# A minibinder against a DUF1840 protein from Saezia sanguinis

The target was a protein from Saezia sanguinis containing DUF1840, a domain of unknown function; the sequence used may represent just one domain. Its site combined a strand surface rich in leucine with neighbouring loops and helices. All structures and binding outcomes here were predicted computationally, and none was measured.

Target sequence: MTYTFKSQATGDLLMLTKPAQQILELVGKDPSKPGIIDVHEIAGAITALQKAIDAEKNRAKATPEANEAAQADMQEANIPISLEQRAWPFIEMLKAAQSAGKPVVWGV

Starting binder, 92 residues: SSSESEEELKKKLKERLKKYPEEIRKKVLNIARKAIEAGFSEEDALKILLQFLHIVDLKKPEKAEVAFNILISDAKNDPEFLKAFEKKISSQ

The predicted pose of the binder on its target:
């Protein structure tokens, strides 16, 4: 099962169910039904995602995954995918939508 | 319907690819193949390709590849996605 996020500001963003649910819950939305992040909600959504990203980094603070160069080594070690990496396309969609004054929708 | 959506996405992809060098076009073909092999429908594979090209347009091709690799990894580790794919194959 997949989610398709849409905005008039940018192209569609496809996500698998679990990552989409995680991201929607972090921004305070109900992933079980169609929804919208309206223009005035976008700034809060970006802030919520950044706070969650920072919290994950703090829990992993003794782990070397804070280094961008570690991604170049990932293919050998099966390094866990961070929330920052997962959320990046969604945050970019939110930024584009904010800049264009358009909402983000899903389940439509 | 789903086929109308696919035709519109194919048209968008075709127009976008005209602007890119052959190296990017080859990456798009490889991504399309990998998405189908992972169990995505043709419609969803087209969305993935358009998303990839969008990130390339932001001048962040390495981010585009990371985002694609994460999507493939998520599909491979999602039991419900795999069940839906297997059921789709069985009913065809």
């Amino acid at each position: 099962m997949t989610y398709t996020f849409k905005s008039q500001a940018t192209g569609d963003l496809l996500m698998l169910t679990k990552p989409a649910q995680q991201i929607l819950e972090l921004v305070g939305k109900d992933p079980s039904k169609p929804g919208i992040i309206d223009v005035h909600e976008i700034a809060g959504a970006i802030t919520a995602l950044q706070k969650a990203i920072d919290a994950e980094k703090n829990r992993a603070k003794a782990t070397p995954e804070a280094n961008e160069a570690a991604q170049a080594d990932m293919q050998e070690a099966n390094i866990p995918i961070s929330l920052e990496q997962r959320a990046w396309p969604f945050i970019e969609m939110l930024k584009a939508a904010q800049s264009a004054g358009k909402p983000v929708v899903w389940g439509v | 319907s789903s086929s109308e959506s696919e035709e519109e996405l194919k048209k968008k992809l075709k127009e976008r690819l005209k602007k890119y060098p052959e190296e990017i076009r080859k990456k798009v073909l490889n991504i399309a193949r990998k998405a189908i092999e992972a169990g995505f429908s043709e419609e969803d594979a087209l969305k993935i390709l358009l998303q990839f090209l969008h990130i390339v347009d932001l001048k962040k091709p390495e981010k585009a590849e990371v985002a694609f690799n994460i999507l493939i990894s998520d599909a491979k580790n999602d039991p419900e996605f795999l069940k839906a794919f297997e059921k789709k194959i069985s009913s065809q």

The binder's F40, D44, I48, Q51, L71 and F81 covered the target's strand residues T2, L13, L14 and L16. Its I55, K60 and K63 surrounded target W88, while I70 and D74 met the region around target R86. A script made each candidate by substituting residues in the template, the best binder so far, which was initially the starting sequence.

## The loop at T10 and the leucine strand

After I24V/H54F, the binder showed about the same predicted affinity as the template. Position 24 had no steady target contact, while F54 replaced the histidine's hydrogen bond to target T10 with packing. Binder K47 gained a salt bridge to target D12, near the like-charged K6, but F40, I48 and L71 lost packing on the leucine strand. These changes may have cancelled out, and the template was kept.

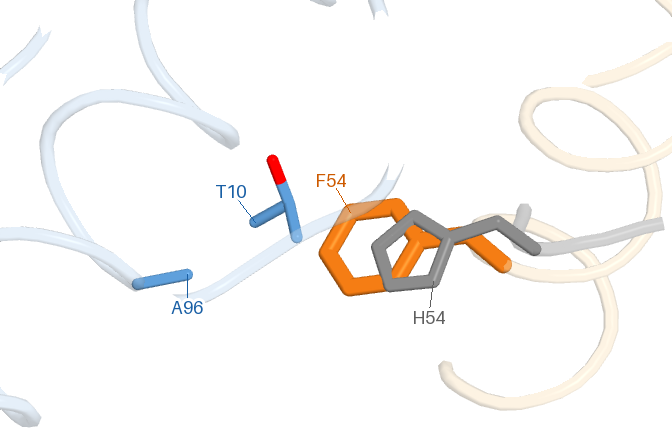
H54F near target T10 and A96, with the old side chain gray, the new one orange and target residues blue. Each close-up shows one of several predicted models, with close polar atoms joined by dashes; a bond that most other predictions lack is treated as absent in the text.

When the binder carried I70V/A75I/F81V, its predicted affinity fell sharply, and no reliable complex emerged. Binder I70 had rested on target I81, Q85 and R86, and F81 on target T2 and L16. Valine shortened both side chains, while isoleucine added bulk where A75 had only grazed target L16.

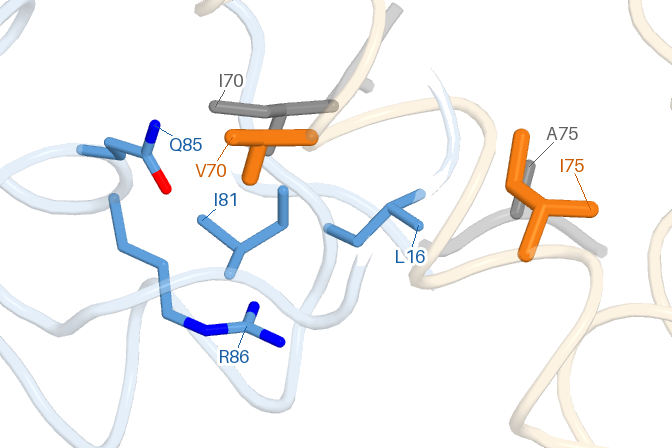
I70V and A75I with target L16, I81, Q85 and R86.

By the model's reckoning, E6A/Q51M/K60N was a far weaker binder, with no dependable placement. Binder E6 had been outside the interface, but Q51 had lain against target L13 and K60 against W88. Methionine removed a polar amide, and asparagine lacked the long carbon stem with which lysine can cover an aromatic ring.

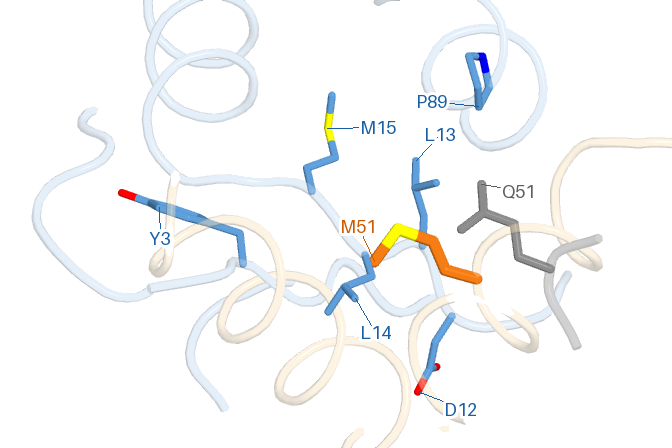
Q51M overlaid on the template's pose, near target L13, L14 and M15.

For D74A/F81W, the computed verdict was much worse binding and an unresolved pose. Binder D74 had touched target L16 and P19 and formed a salt bridge with R86, which alanine could not supply. The larger ring at 81 may also have fitted poorly against target T2 and L16.

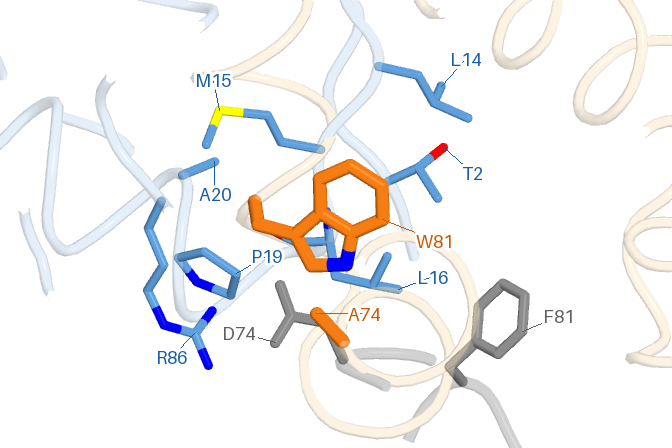
D74A and F81W overlaid on the template's pose, with target T2, L16, P19 and R86.

After Q51L/I70W/F81Y, the binder showed a large predicted loss of affinity and could not be placed with confidence. Leucine might seem a natural partner for target L13, but it came with a bulky indole beside target I81 and an added hydroxyl near L16. The three effects could not be separated.

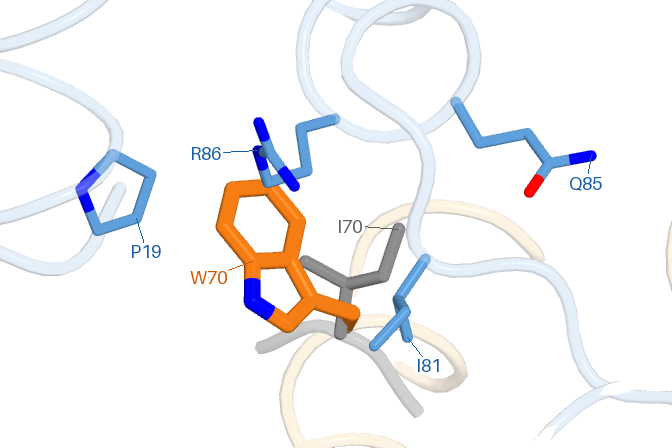
I70W among target P19, I81, Q85 and R86.

With F40R/V66I/S73E, expected affinity dropped steeply, leaving the binding position uncertain. Arginine put a charge where binder F40 had covered target L14 and L16, plausibly a poor match for two leucines. Binder V66 and S73 had only brushed target Q85 and I81, respectively, and glutamate brought another charge toward a nonpolar side chain.

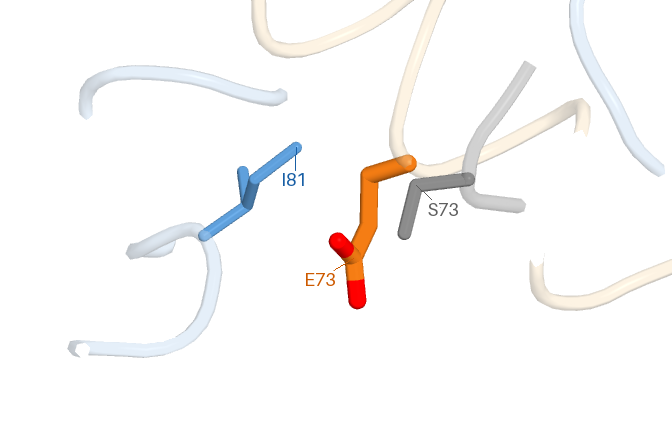
S73E beside target I81.

The model rated F40V/V66A far below the template and found no convincing pose. Both substitutions stayed nonpolar but removed volume. Since binder V66 had contributed little contact, the loss of the F40 ring over target L14 and L16 was the likelier cause.

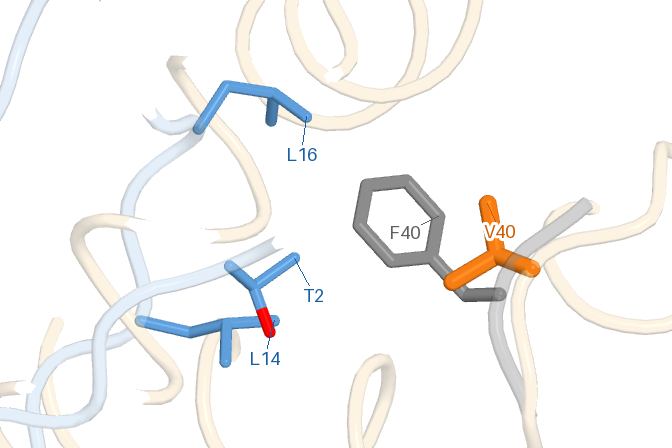
F40V overlaid on the template's pose, with target T2, L14 and L16.

## The W88 helix and the surroundings of L16

For I55M/A67N/A75L, predicted binding was much worse, although the complex could still be modelled. Binder M55 kept the contact with target W88 and reached P89, on which N67 also packed more fully than alanine had. L75 still only skimmed target L16, and binder L71 and F81 both lost their hold on it. The added packing on P89 apparently did not compensate.

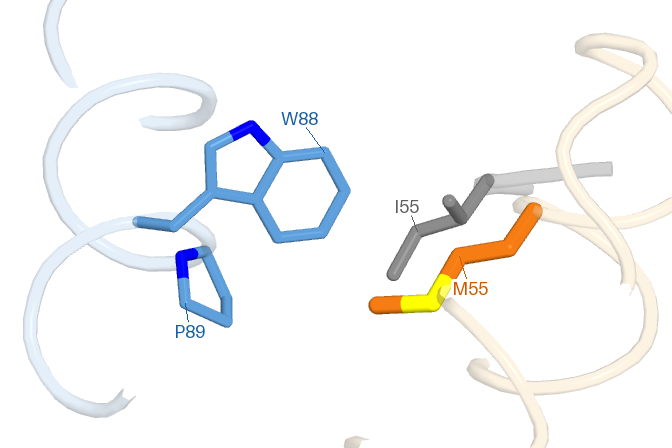
I55M with target W88 and P89.

After L71M/D78A, the binder showed far lower predicted affinity and no settled pose. Binder L71 had packed on target L16, and D78 had lightly touched L16 and T17. Methionine preserved nonpolar character but exchanged a branched side chain for a flexible one, while alanine removed a carboxylate from the loop.

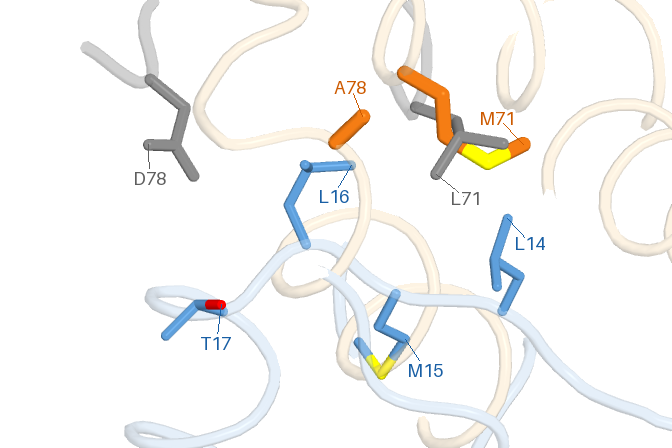
L71M and D78A overlaid on the template's pose, along target L14 to T17.

When the binder carried S73D/A75Y/F81G, computed affinity fell heavily and its placement became unreliable. Glycine deleted the ring that had covered target T2 and L16 and may have destabilized the binder's last helix. Tyrosine added bulk beside target L16, and aspartate placed a charge near target I81.

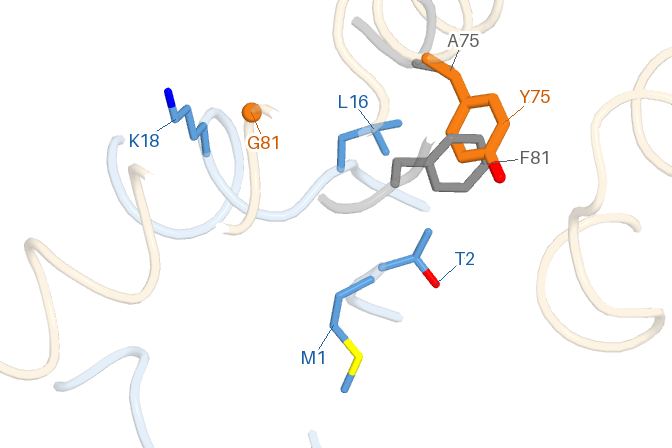
A75Y and F81G overlaid on the template's pose, near target M1, T2 and L16.

By the model's estimate, F40N/K63I bound far more weakly, without a trustworthy pose. Asparagine offered a small polar group to target L14 and L16 in place of a broad ring. Isoleucine, though hydrophobic, lacked the reach and charge of the lysine that had lain against target W88.

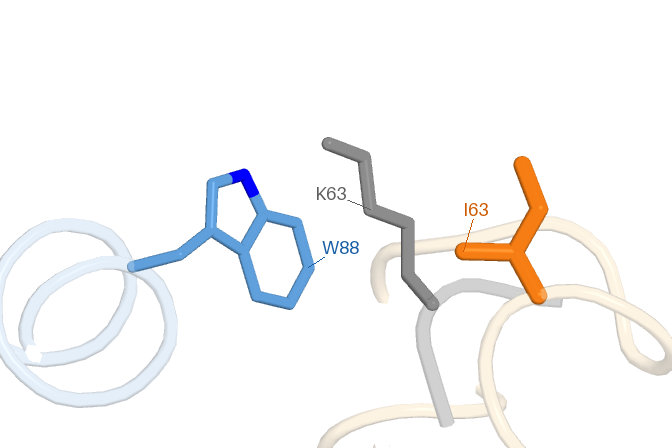
K63I overlaid on the template's pose, beside target W88.

For Q51R/I70T/A75V, the prediction was much poorer binding with no clear docking position. Arginine brought length and charge to the contact with target L13, and threonine made the side chain facing target I81 smaller and more polar. Valine again enlarged position 75 next to target L16.

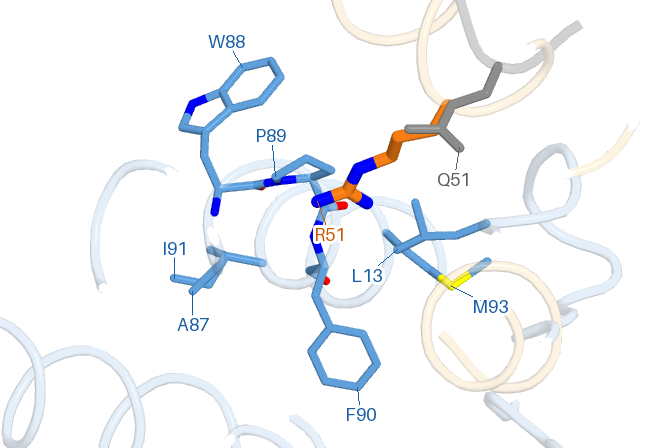
Q51R overlaid on the template's pose, near target L13, W88 and P89.

After D44F/L71M/D78S, the binder showed a steep decline in predicted affinity and no credible complex. Binder D44 had packed on target L14 despite its charge, and a phenyl ring may not have fitted that space. As with L71M/D78A, two residues facing target L16 changed together, so neither could be blamed alone.

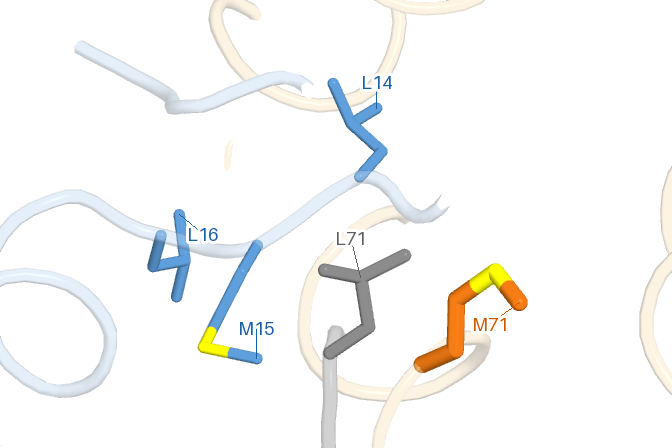
L71M beside target L14, M15 and L16.

With F40Y/D44N/D78E, expected affinity fell far below the template's, and the pose was indeterminate. The changes were mild: an added hydroxyl over target L14 and L16, a neutral amide against L14, and a longer acid near L16 and T17. The old contacts did not explain so large an effect.

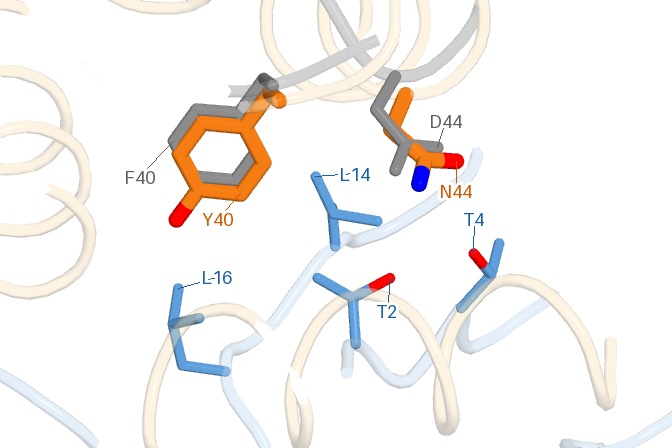
F40Y and D44N overlaid on the template's pose, with target T2, T4, L14 and L16.

## The rim at I81 and D12, and the adjoining strand

By the model's reckoning, S73I/F85K was a stronger binder, and it became the template. Where serine had scarcely reached target I81, isoleucine packed against it, and binder D78 now also packed on target L16. Binder position 85 made no steady contact before or after. A nonpolar match at 73 was the likelier explanation, consistent with the poor showing of candidates carrying acids there, though F85K could have helped indirectly.

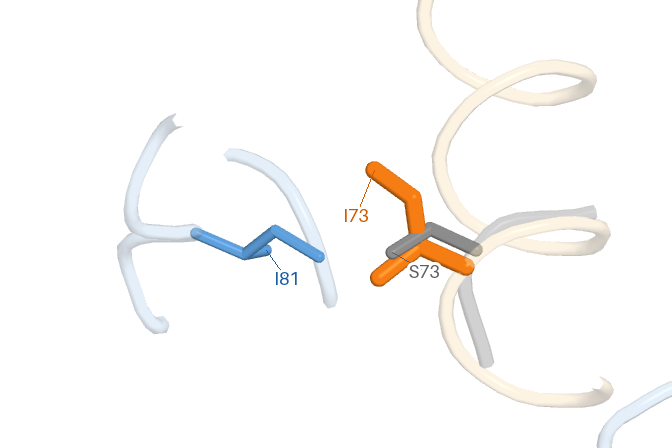
S73I beside target I81.

For I70K/D74A, the computed verdict was binding far worse than the new template's, with no reliable pose. Lysine replaced the isoleucine resting on target I81 and Q85, while alanine removed the salt bridge to target R86. Together they put a positive charge near that arginine and took away its negative partner, a probable source of repulsion.

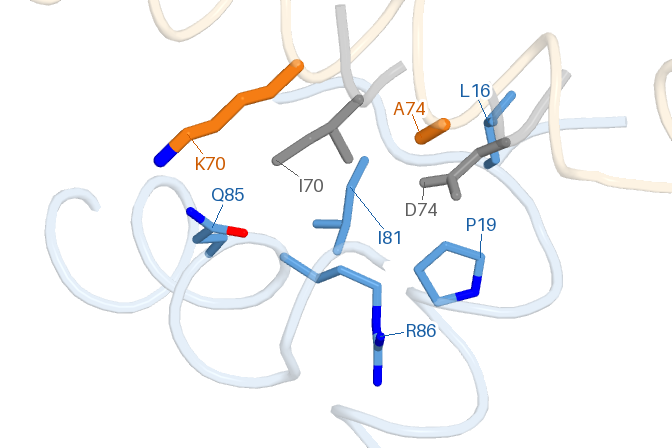
I70K and D74A with target L16, P19, I81, Q85 and R86.

After S41I/K47R/K88R, the binder showed a predicted gain in affinity, and all three substitutions were carried forward. In the template, K47 had packed on target T4 and hydrogen-bonded to it. Arginine gave up that bond but kept the packing and reached target D12, adding packing and a salt bridge despite the positive K6 nearby. Binder positions 41 and 88 had no steady contacts, so R47 was the probable contributor, although it was never tested alone.

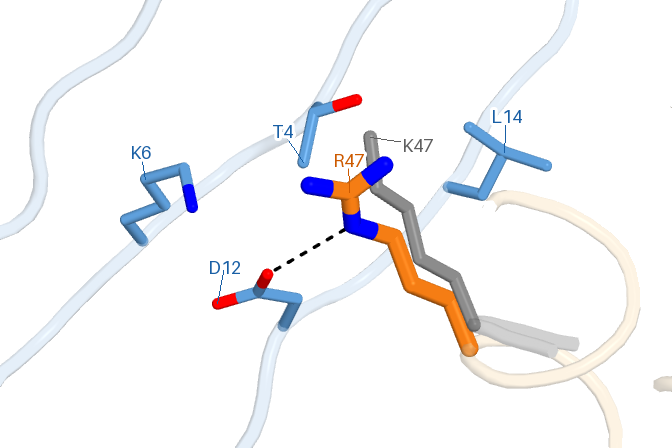
K47R with target T4, K6, D12 and L14.

When the binder carried F40Y/D74V/F81L, predicted affinity fell sharply and no firm pose remained. All three positions had touched target L16. Valine could not pair with target R86 as aspartate had, leucine offered less surface than the F81 ring, and tyrosine added polarity over the leucines.

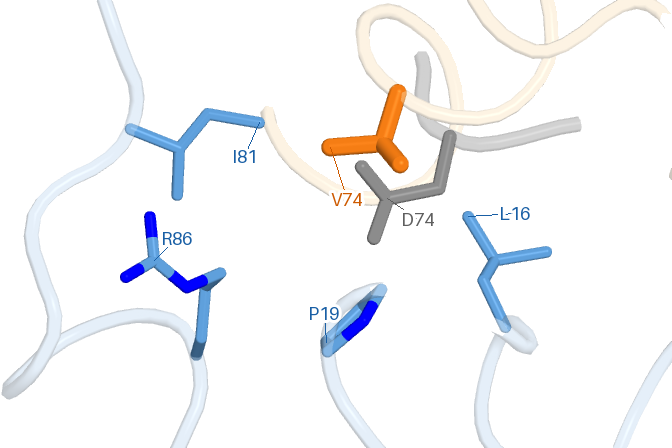
D74V among target L16, P19, I81 and R86.

The model judged F40W/I55R/K63M a far weaker binder, though it still produced a complex. Binder W40 kept target L14 and L16 and added T2, while R55 and M63 both stayed on target W88. Binder R47 reached target L14, and Q51 traded packing on L13 for hydrogen bonds to the backbone of G11 and D12. Meanwhile, binder K60 left target W88 and D74 left P19, suggesting a shifted fit that the new contacts did not repay.

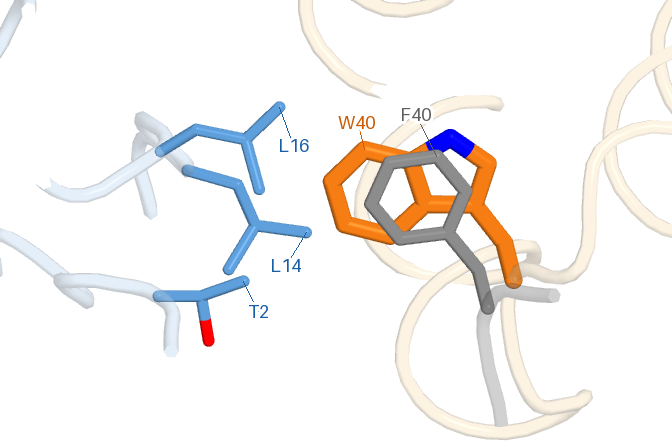
F40W with target T2, L14 and L16.

## The whole interface

The best design combined S41I/K47R/S73I/F85K/K88R. It was predicted to bind far better than the starting binder, with a confidently modelled interface.

Final binder: SSSESEEELKKKLKERLKKYPEEIRKKVLNIARKAIEAGFIEEDALRILLQFLHIVDLKKPEKAEVAFNILIIDAKNDPEFLKAKEKRISSQ

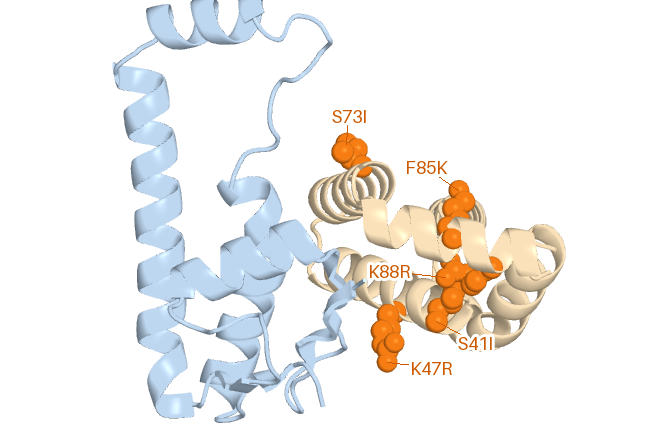
The final complex, with the target pale blue, the binder pale orange and side chains differing from the start as orange spheres.

The predictions favored a conserved nonpolar cover over target L14 and L16, built from binder F40, I48, L71 and F81, with a small A75 and with D44 and D78 alongside. They also favored Q51 against target L13, I55 and the long stems of K60 and K63 around W88, I70 against target I81 and Q85, and an acid at 74 to pair with R86. The predicted gains accompanied added contacts at the rim: isoleucine at 73 for target I81, and arginine at 47 for D12.

The changes to avoid were resizing or adding polarity to binder F40 and F81, enlarging A75, replacing I70, removing the D74 charge, and placing an acid at 73. Every candidate containing one of these was predicted to bind far worse, but each carried several substitutions, so the evidence applied more firmly to the combinations than to any single residue.